# A nanobody against a bacterial carrier domain

The starting design is a 125-residue nanobody (VHH) that sits across the N-terminus and the helical C-terminal region of its target, a bacterial carrier domain-containing protein.

Target sequence: MDKGEIAAVVRRELQRIAPEADIEALDPDGDVREELDIDSMDLLRFVTALDAELGVSVPESDYRRIATVRGCTDYLAEKLAQRAAQRAAQGRR

Starting design: DVQLVESGGGLVQPGGSLRLSCAASGFTEDLIAMGWFRQAPGKEREFIGAILVSGGLTYYAVSEKGRFTISRDNSKNTLYLQMNSLRPEDTAVYYCAAQVRVADTISDPSDYDYWGQGTLVTVSS

Backbone model:
């Protein structure tokens, strides 16, 4: 997955928790909770959906890193790349 | 145009040090990782190590034994390889490579999307 593909996953899952919003028009640097008027339950649903689709668990201590589409995309790319690097190390036995 | 340009190669005596640079330019895609590989004559391209662009974590081939250090200057989009205690068997062409997509490995050359032209390092008396 490139970052464009990861961003598409982020936007799709945001669209599911905010079905009336125009997620494609969302500023990638805009705070998604403020711009979409989503609450803590919506955020939990979003994080749960990301885990289900990508296998990345976002702890509450990292929520400030996923406050924007760009930040969330960067965070997920970092975690997926870390996982790939760790699997390569383990797969070398 | 996407470019990776290595520099800093040359002739060095055994036990010496070199610092290689790789300047990245022209990328329209965000970088996910950058890596160093080398290829000695008649051998397969060998993974040395890589750095994740986000977070700055580094990964090294098990065989490196701590002689090489990878770092990156985020402001200049430049990757470095510090090589210490060089040996004749380190003689090779050294390549910089970049990933713009998450791949199955960080160590397989086929999983890197862009490559530099290489810089020659010769370790000899």
């Amino acid at each position: 997955m490139d970052k464009g593909e990861i961003a598409a996953v982020v936007r799709r899952e945001l669209q599911r928790i905010a079905p009336e919003a125009d997620i494609e028009a969302l500023d990638p640097d805009g705070d998604v909770r403020e711009e979409l008027d989503i609450d803590s339950m919506d955020l939990l649903r979003f994080v749960t959906a990301l885990d289900a689709e990508l296998g990345v668990s976002v702890p509450e201590s990292d929520y400030r890193r996923i406050a924007t589409v760009r930040g969330c995309t960067d965070y997920l790319a970092e975690k997926l790349a870390q996982r790939a690097a760790q699997r390569a190390a383990q797969g070398r036995r | 145009d996407v470019q990776l340009v290595e520099s800093g190669g040359g002739l060095v005596q055994p036990g010496g040090s070199l610092r290689l640079s790789c300047a990245a330019s022209g990328f329209t895609e965000d970088l996910i990782a950058m890596g160093w590989f080398r290829q000695a004559p008649g051998k397969e391209r060998e993974f040395i190590g890589a750095i994740l662009v986000s977070g700055g974590l580094t990964y090294y081939a098990v065989s490196e034994k701590g002689r090489f250090t990878i770092s990156r200057d985020n402001s200049k989009n430049t990757l470095y390889l510090q090589m210490n205690s060089l040996r004749p068997e380190d003689t090779a062409v050294y390549y910089c490579a970049a990933q713009v997509r998450v791949a199955d490995t960080i160590s397989d050359p086929s999983d890197y999307d862009y490559w530099g032209q290489g810089t020659l390092v010769t370790v000899s008396s």

Numbering is sequential along each chain and follows no antibody scheme. In CDR1, Asp30 and Ile32 rest against target Lys3, while Glu29 and Asp30 lie near the like charges of target Asp2 and Asp74, respectively. CDR2 lines up Leu52, Ser54, Leu57 and Tyr59 along the target helix from Glu78 to Ala85. In CDR3, Arg101 meets target Asp2, Val102 spans target Met1 and Leu80, and Ile106 leans on target Ala85.

All structures and outcomes here are computed predictions, not laboratory measurements. Each round makes one replacement in the template, the best design so far.

## Contacts across the CDR loops

Round 1. Against the template, the V102A variant loses on predicted affinity. Binder Val102 forms a backbone hydrogen bond with target Met1 and contacts target Leu80, whereas the alanine variant cannot be placed reliably. A methyl group is probably too small for this nonpolar site.

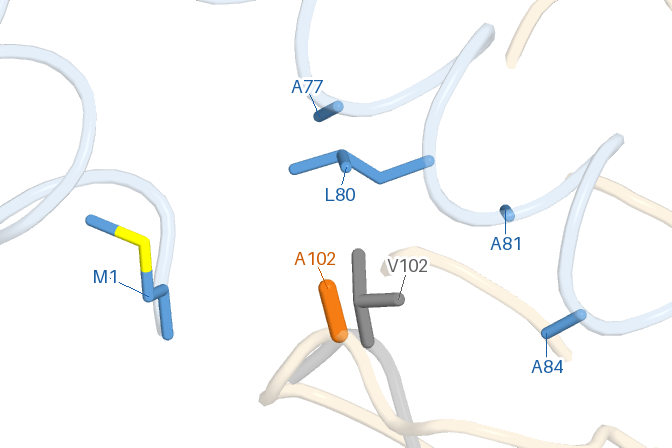
V102A near target Met1, Leu80 and Ala81, with the old side chain gray, the new one orange and target residues blue. Each close-up shows one of several predicted models, with close polar atoms joined by dashes; the text goes by what most predictions agree on, which may be fewer bonds.

Round 2. For L57D, the predicted effect on binding is favorable. Binder Leu57 only rests against target Gln82, while aspartate forms a hydrogen bond with it, a plausible match for the glutamine amide. L57D enters the template.

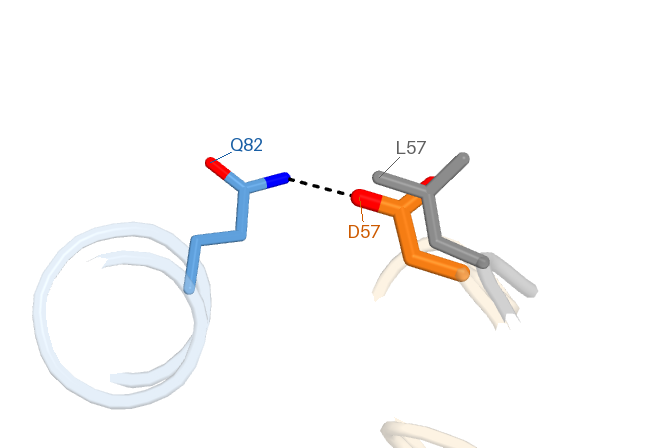
L57D beside target Gln82.

Round 3. Our model estimates that D30I greatly diminishes binding. Binder Asp30 lies against target Lys3, and with isoleucine no dependable arrangement emerges. A branched hydrophobic group may fit poorly in these charged surroundings.

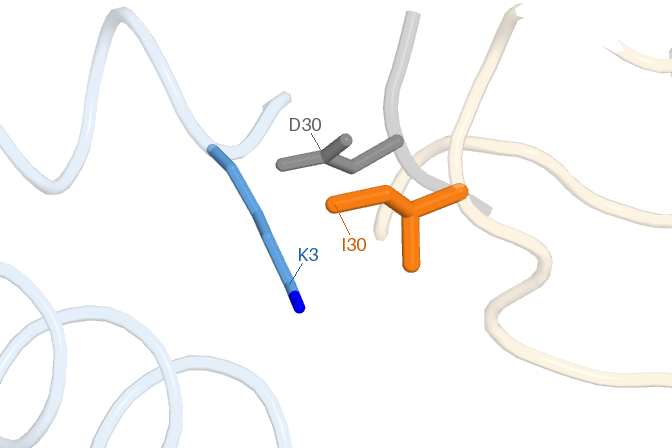
D30I beside target Lys3.

Round 4. After D30S, the predicted affinity is higher, and the replacement is carried forward. Unlike the aspartate beside target Lys3, binder Ser30 holds no lasting contact. Removing a charge that initially lay near target Asp74 may help, but isoleucine removes it too, so being small and polar seems to matter as well.

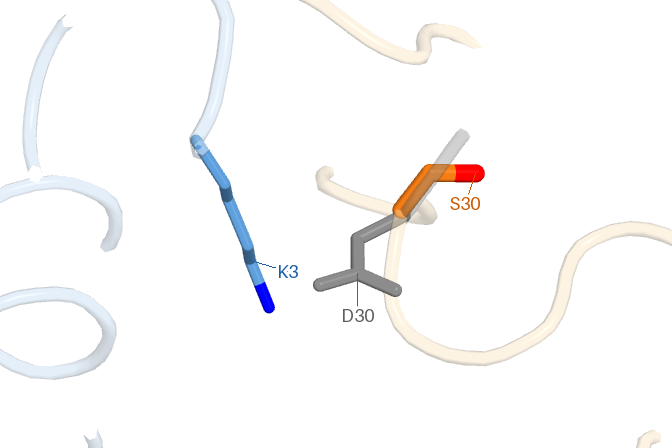
D30S beside target Lys3.

Round 5. The Y59E variant loses heavily to the template on predicted affinity. Binder Tyr59 covers target Ala85, whereas glutamate only grazes Ala85 and Ala89. A hydrogen bond appears between binder Ser54 and target Glu78, but apparently cannot offset trading a ring for a charge against alanines.

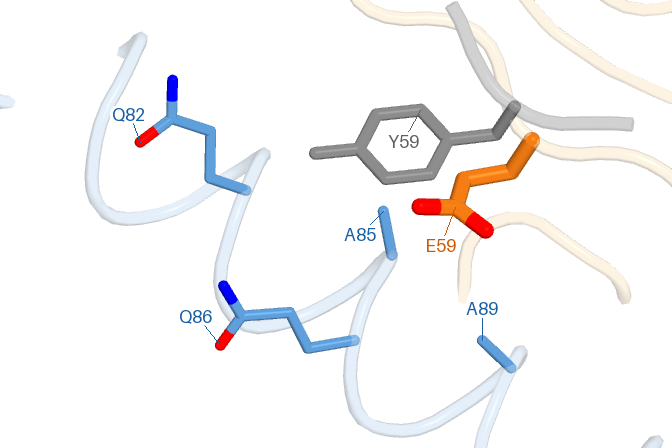
Y59E near target Gln82, Ala85, Gln86 and Ala89.

Round 6. For V102P, the computed effect on binding is strongly unfavorable. Valine's contacts with target Met1 and Leu80 give way to an uncertain placement. Proline lacks an amide hydrogen and restricts the backbone, either of which could upset the pairing with Met1.

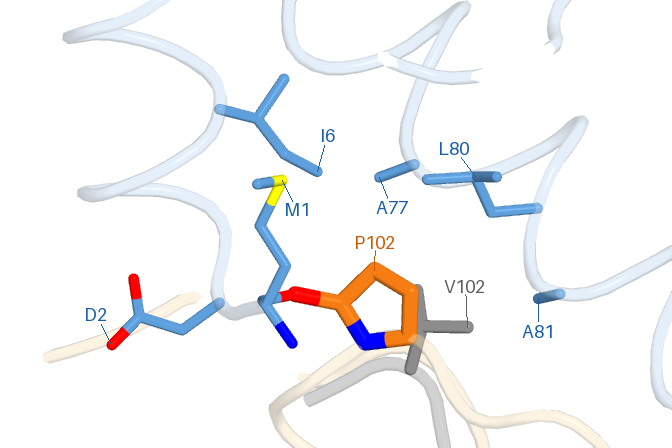
V102P near target Met1, Asp2, Leu80 and Ala81.

Round 7. The model estimates that L31I diminishes binding. In the template, the backbones of binder Leu31 and Glu29 hydrogen-bond to target Lys3. Both bonds disappear, and Glu29 approaches the like charge of target Asp2, although binder Ser30 now touches Lys3. Branching next to the backbone may reshape the loop.

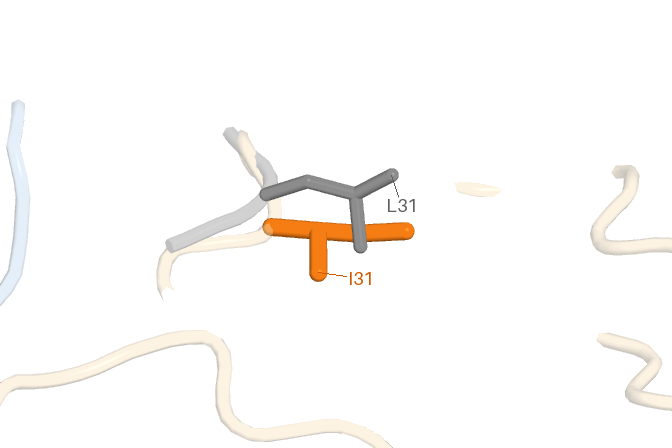
L31I, with no target residue close enough to be drawn.

## CDR3 between the target's N-terminus and helix

Round 8. After V102L, the expected affinity is higher, and this variant becomes the template. Leucine keeps the backbone bond to target Met1 and the contact with Leu80, and also nestles against Met1 and Ala81. Next door, binder Arg101 moves from simply touching target Asp2 to salt bridges with Asp2 and Glu5, plus contact with Met1. The longer side chain seems to fill the site better and help position its neighbor.

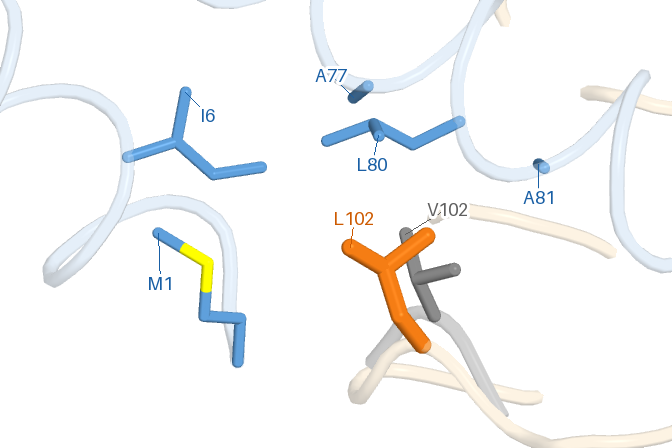
V102L among target Met1, Ile6, Ala77, Leu80 and Ala81.

Round 9. Against the template, the L102I variant ties on predicted affinity, so leucine stays. Isoleucine retains the backbone bond but shifts some packing from target Met1 to Ala77. Binder Arg101 loses its Met1 contact and its bridge to target Asp2, which the new packing may offset.

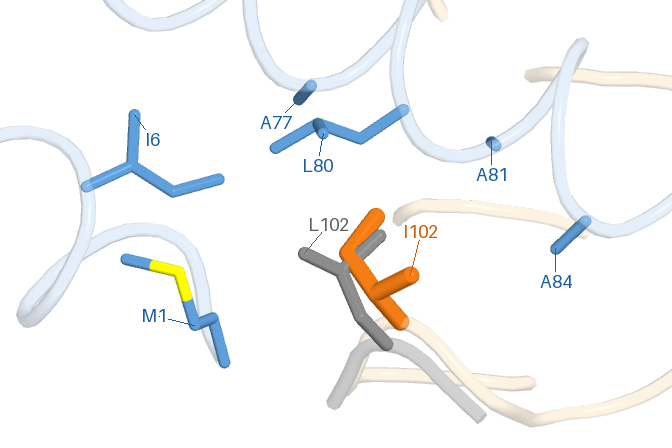
L102I among target Met1, Ala77, Leu80 and Ala81.

## CDR2 beside target Glu78 and Gln82

Round 10. For G55L, the predicted effect on binding is strongly unfavorable. Binder Gly55 just brushes target Glu78, and the leucine variant finds no reliable position. The turn may need glycine's flexibility or lack room for a large side chain.

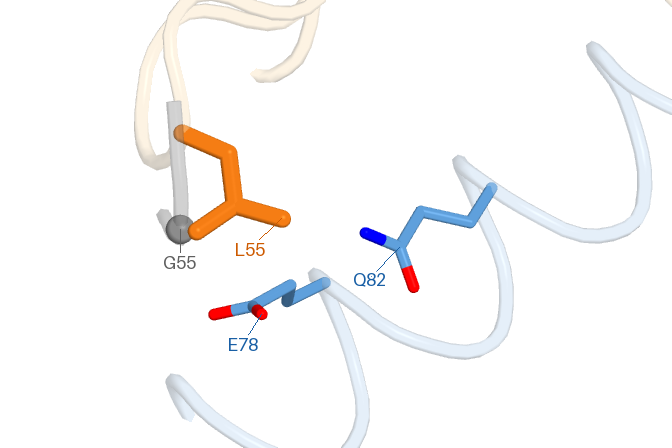
G55L near target Glu78 and Gln82.

Round 11. Our model estimates that G55H sharply diminishes binding. Glycine's light touch on target Glu78 again gives way to an uncertain complex. Since a polar ring fares like leucine, bulk or backbone geometry is a likelier cause than polarity.

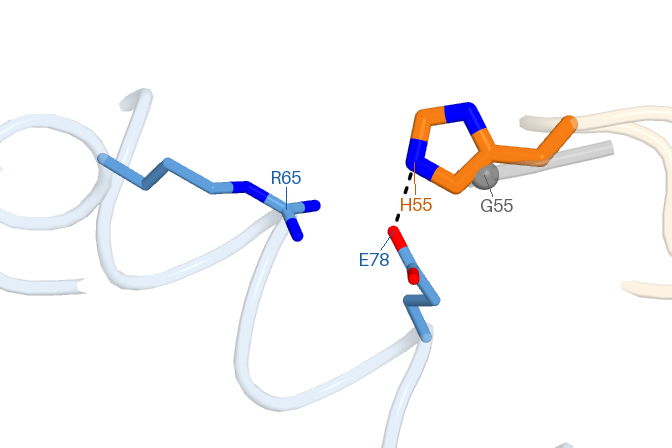
G55H near target Arg65 and Glu78.

Round 12. After D57L, the predicted affinity is about the same, and the template keeps aspartate. This reversal exchanges the hydrogen bond to target Gln82 for the original packing. Aspartate's advantage in round 2 may therefore depend on the rest of the binder, which has since changed at positions 30 and 102.

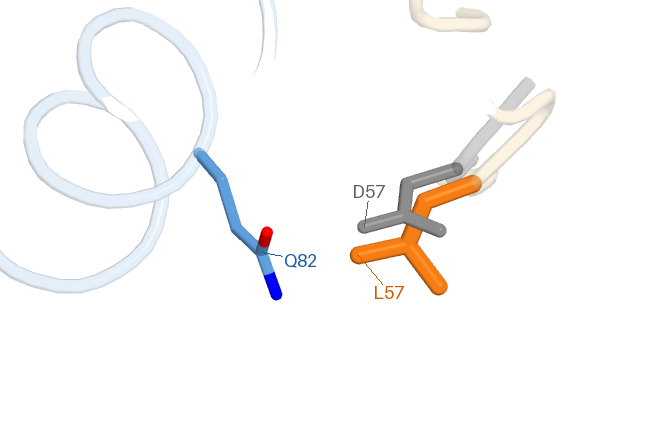
D57L beside target Gln82.

## Along the helix around target Ala84 and Ala85

Round 13. The D104V variant loses to the template by a wide margin on modelled affinity. Binder Asp104 only skims target Ala84 and Arg87, yet valine leaves the binding mode unresolved. The aspartate may support the loop's shape or attract Arg87 at a distance.

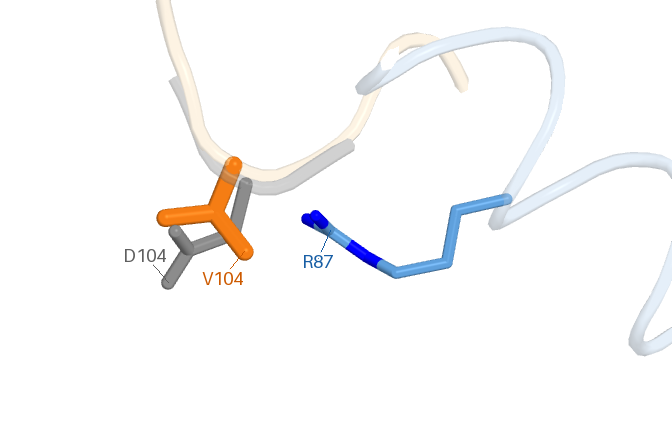
D104V near target Arg87, with the variant laid onto the template's pose.

Round 14. For A103I, the computed effect on binding is strongly unfavorable. Both side chains make only glancing contact with target Ala84, which does not explain the drop. Elsewhere, binder Glu29 loses a salt bridge to target Arg70 and binder Arg101 leaves target Met1, suggesting a wider shift in fit.

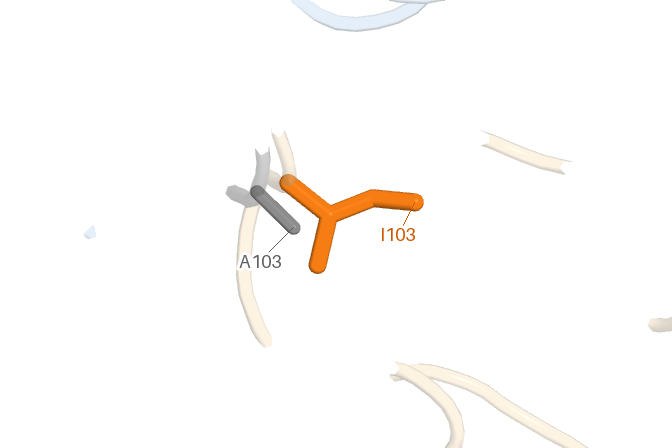
A103I, with no target residue close enough to be drawn.

Round 15. The model estimates that I106W diminishes binding. Tryptophan keeps isoleucine's contact with target Ala85 and reaches Ala81 too, but binder Arg101 loses contact with target Met1. The large ring may displace other parts of CDR3.

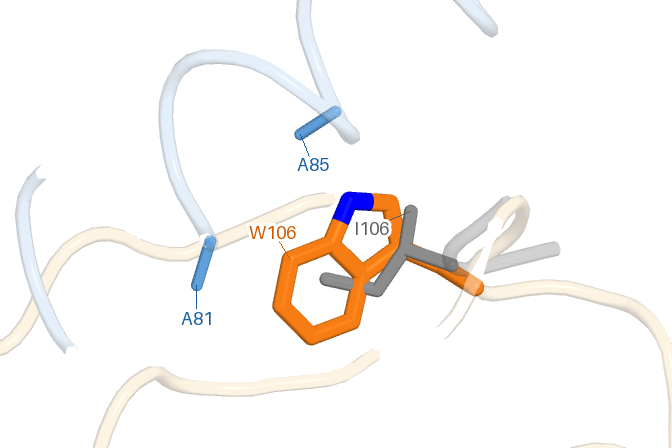
I106W beside target Ala81 and Ala85.

Round 16. After Y59N, the expected affinity is lower. Asparagine scarcely reaches target Ala85, where tyrosine lies snugly. Together with Y59E, this suggests that losing the ring is costly even when no charge is added.

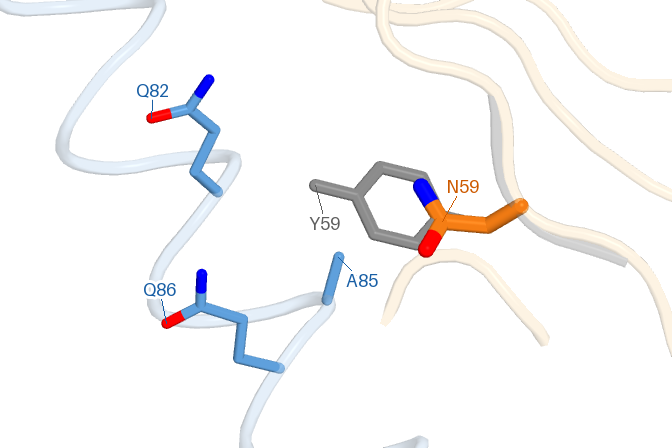
Y59N near target Gln82, Ala85 and Gln86.

## CDR3 around target Met1

Round 17. Against the template, the R101F variant loses on predicted affinity. Binder Arg101 touches target Met1 and forms salt bridges with Asp2 and Glu5. Phenylalanine merely rests against Asp2, so the missing charge pairing is the likely cost.

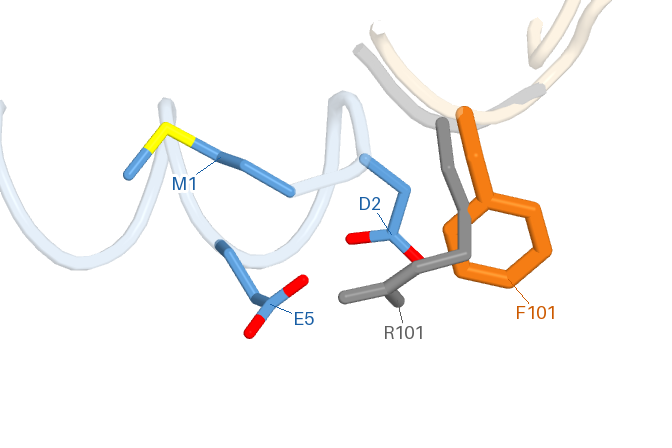
R101F near target Met1, Asp2 and Glu5.

Round 18. For R101N, the predicted effect on binding is unfavorable. Arginine's contacts with target Met1, Asp2 and Glu5 all become marginal. Polarity alone seems insufficient without reach and positive charge.

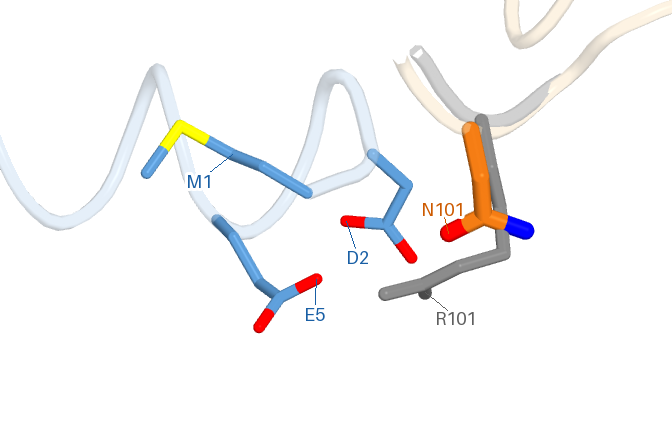
R101N near target Met1, Asp2 and Glu5.

Round 19. Our model estimates that L102S greatly diminishes binding. Serine keeps the backbone bond and adds a side-chain hydrogen bond to the backbone of target Met1, but of leucine's packing only that against Leu80 remains. Binder Ile32 gains contact with target Ala77, while binder Ser54 leaves target Asp74. The added bond apparently cannot replace nonpolar bulk.

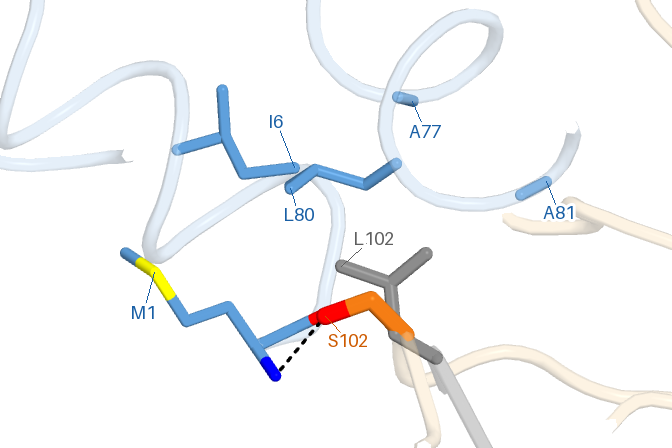
L102S among target Met1, Ile6, Ala77, Leu80 and Ala81.

## The whole interface

The best design of the series carries D30S/L57D/V102L. It ranks far above the start in predicted binding, and its interface is modelled with confidence.

Final design: DVQLVESGGGLVQPGGSLRLSCAASGFTESLIAMGWFRQAPGKEREFIGAILVSGGDTYYAVSEKGRFTISRDNSKNTLYLQMNSLRPEDTAVYYCAAQVRLADTISDPSDYDYWGQGTLVTVSS

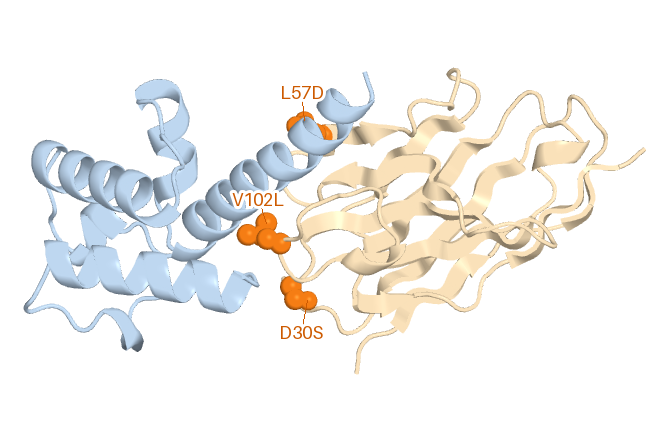
The final complex, with the target pale blue, the binder pale orange and the side chains of D30S/L57D/V102L as orange spheres.

The predictions favor a binder that holds the target's N-terminus and helix together. Binder position 102 does best with leucine or isoleucine against target Leu80 and Ala81, its backbone bonded to Met1. Position 101 favors a long, positive side chain for target Asp2 and Glu5.

Along the helix, binder Tyr59 and Ile106 supply the preferred cover for target Ala85, while position 57 accepts aspartate or leucine opposite target Gln82. In CDR1, the predictions favor a small, neutral serine at 30 and leucine at 31, with the loop's backbone bonded to target Lys3.

They disfavor alanine, serine or proline at binder position 102, uncharged replacements at 101, and smaller polar groups at 59. Isoleucine at 30 or 31 and tryptophan at 106 also rank lower. Binder Gly55, Ala103 and Asp104 hardly contact the target, yet every replacement tried there is predicted to weaken binding greatly, so light contact should not be read as room for a bulky or hydrophobic group.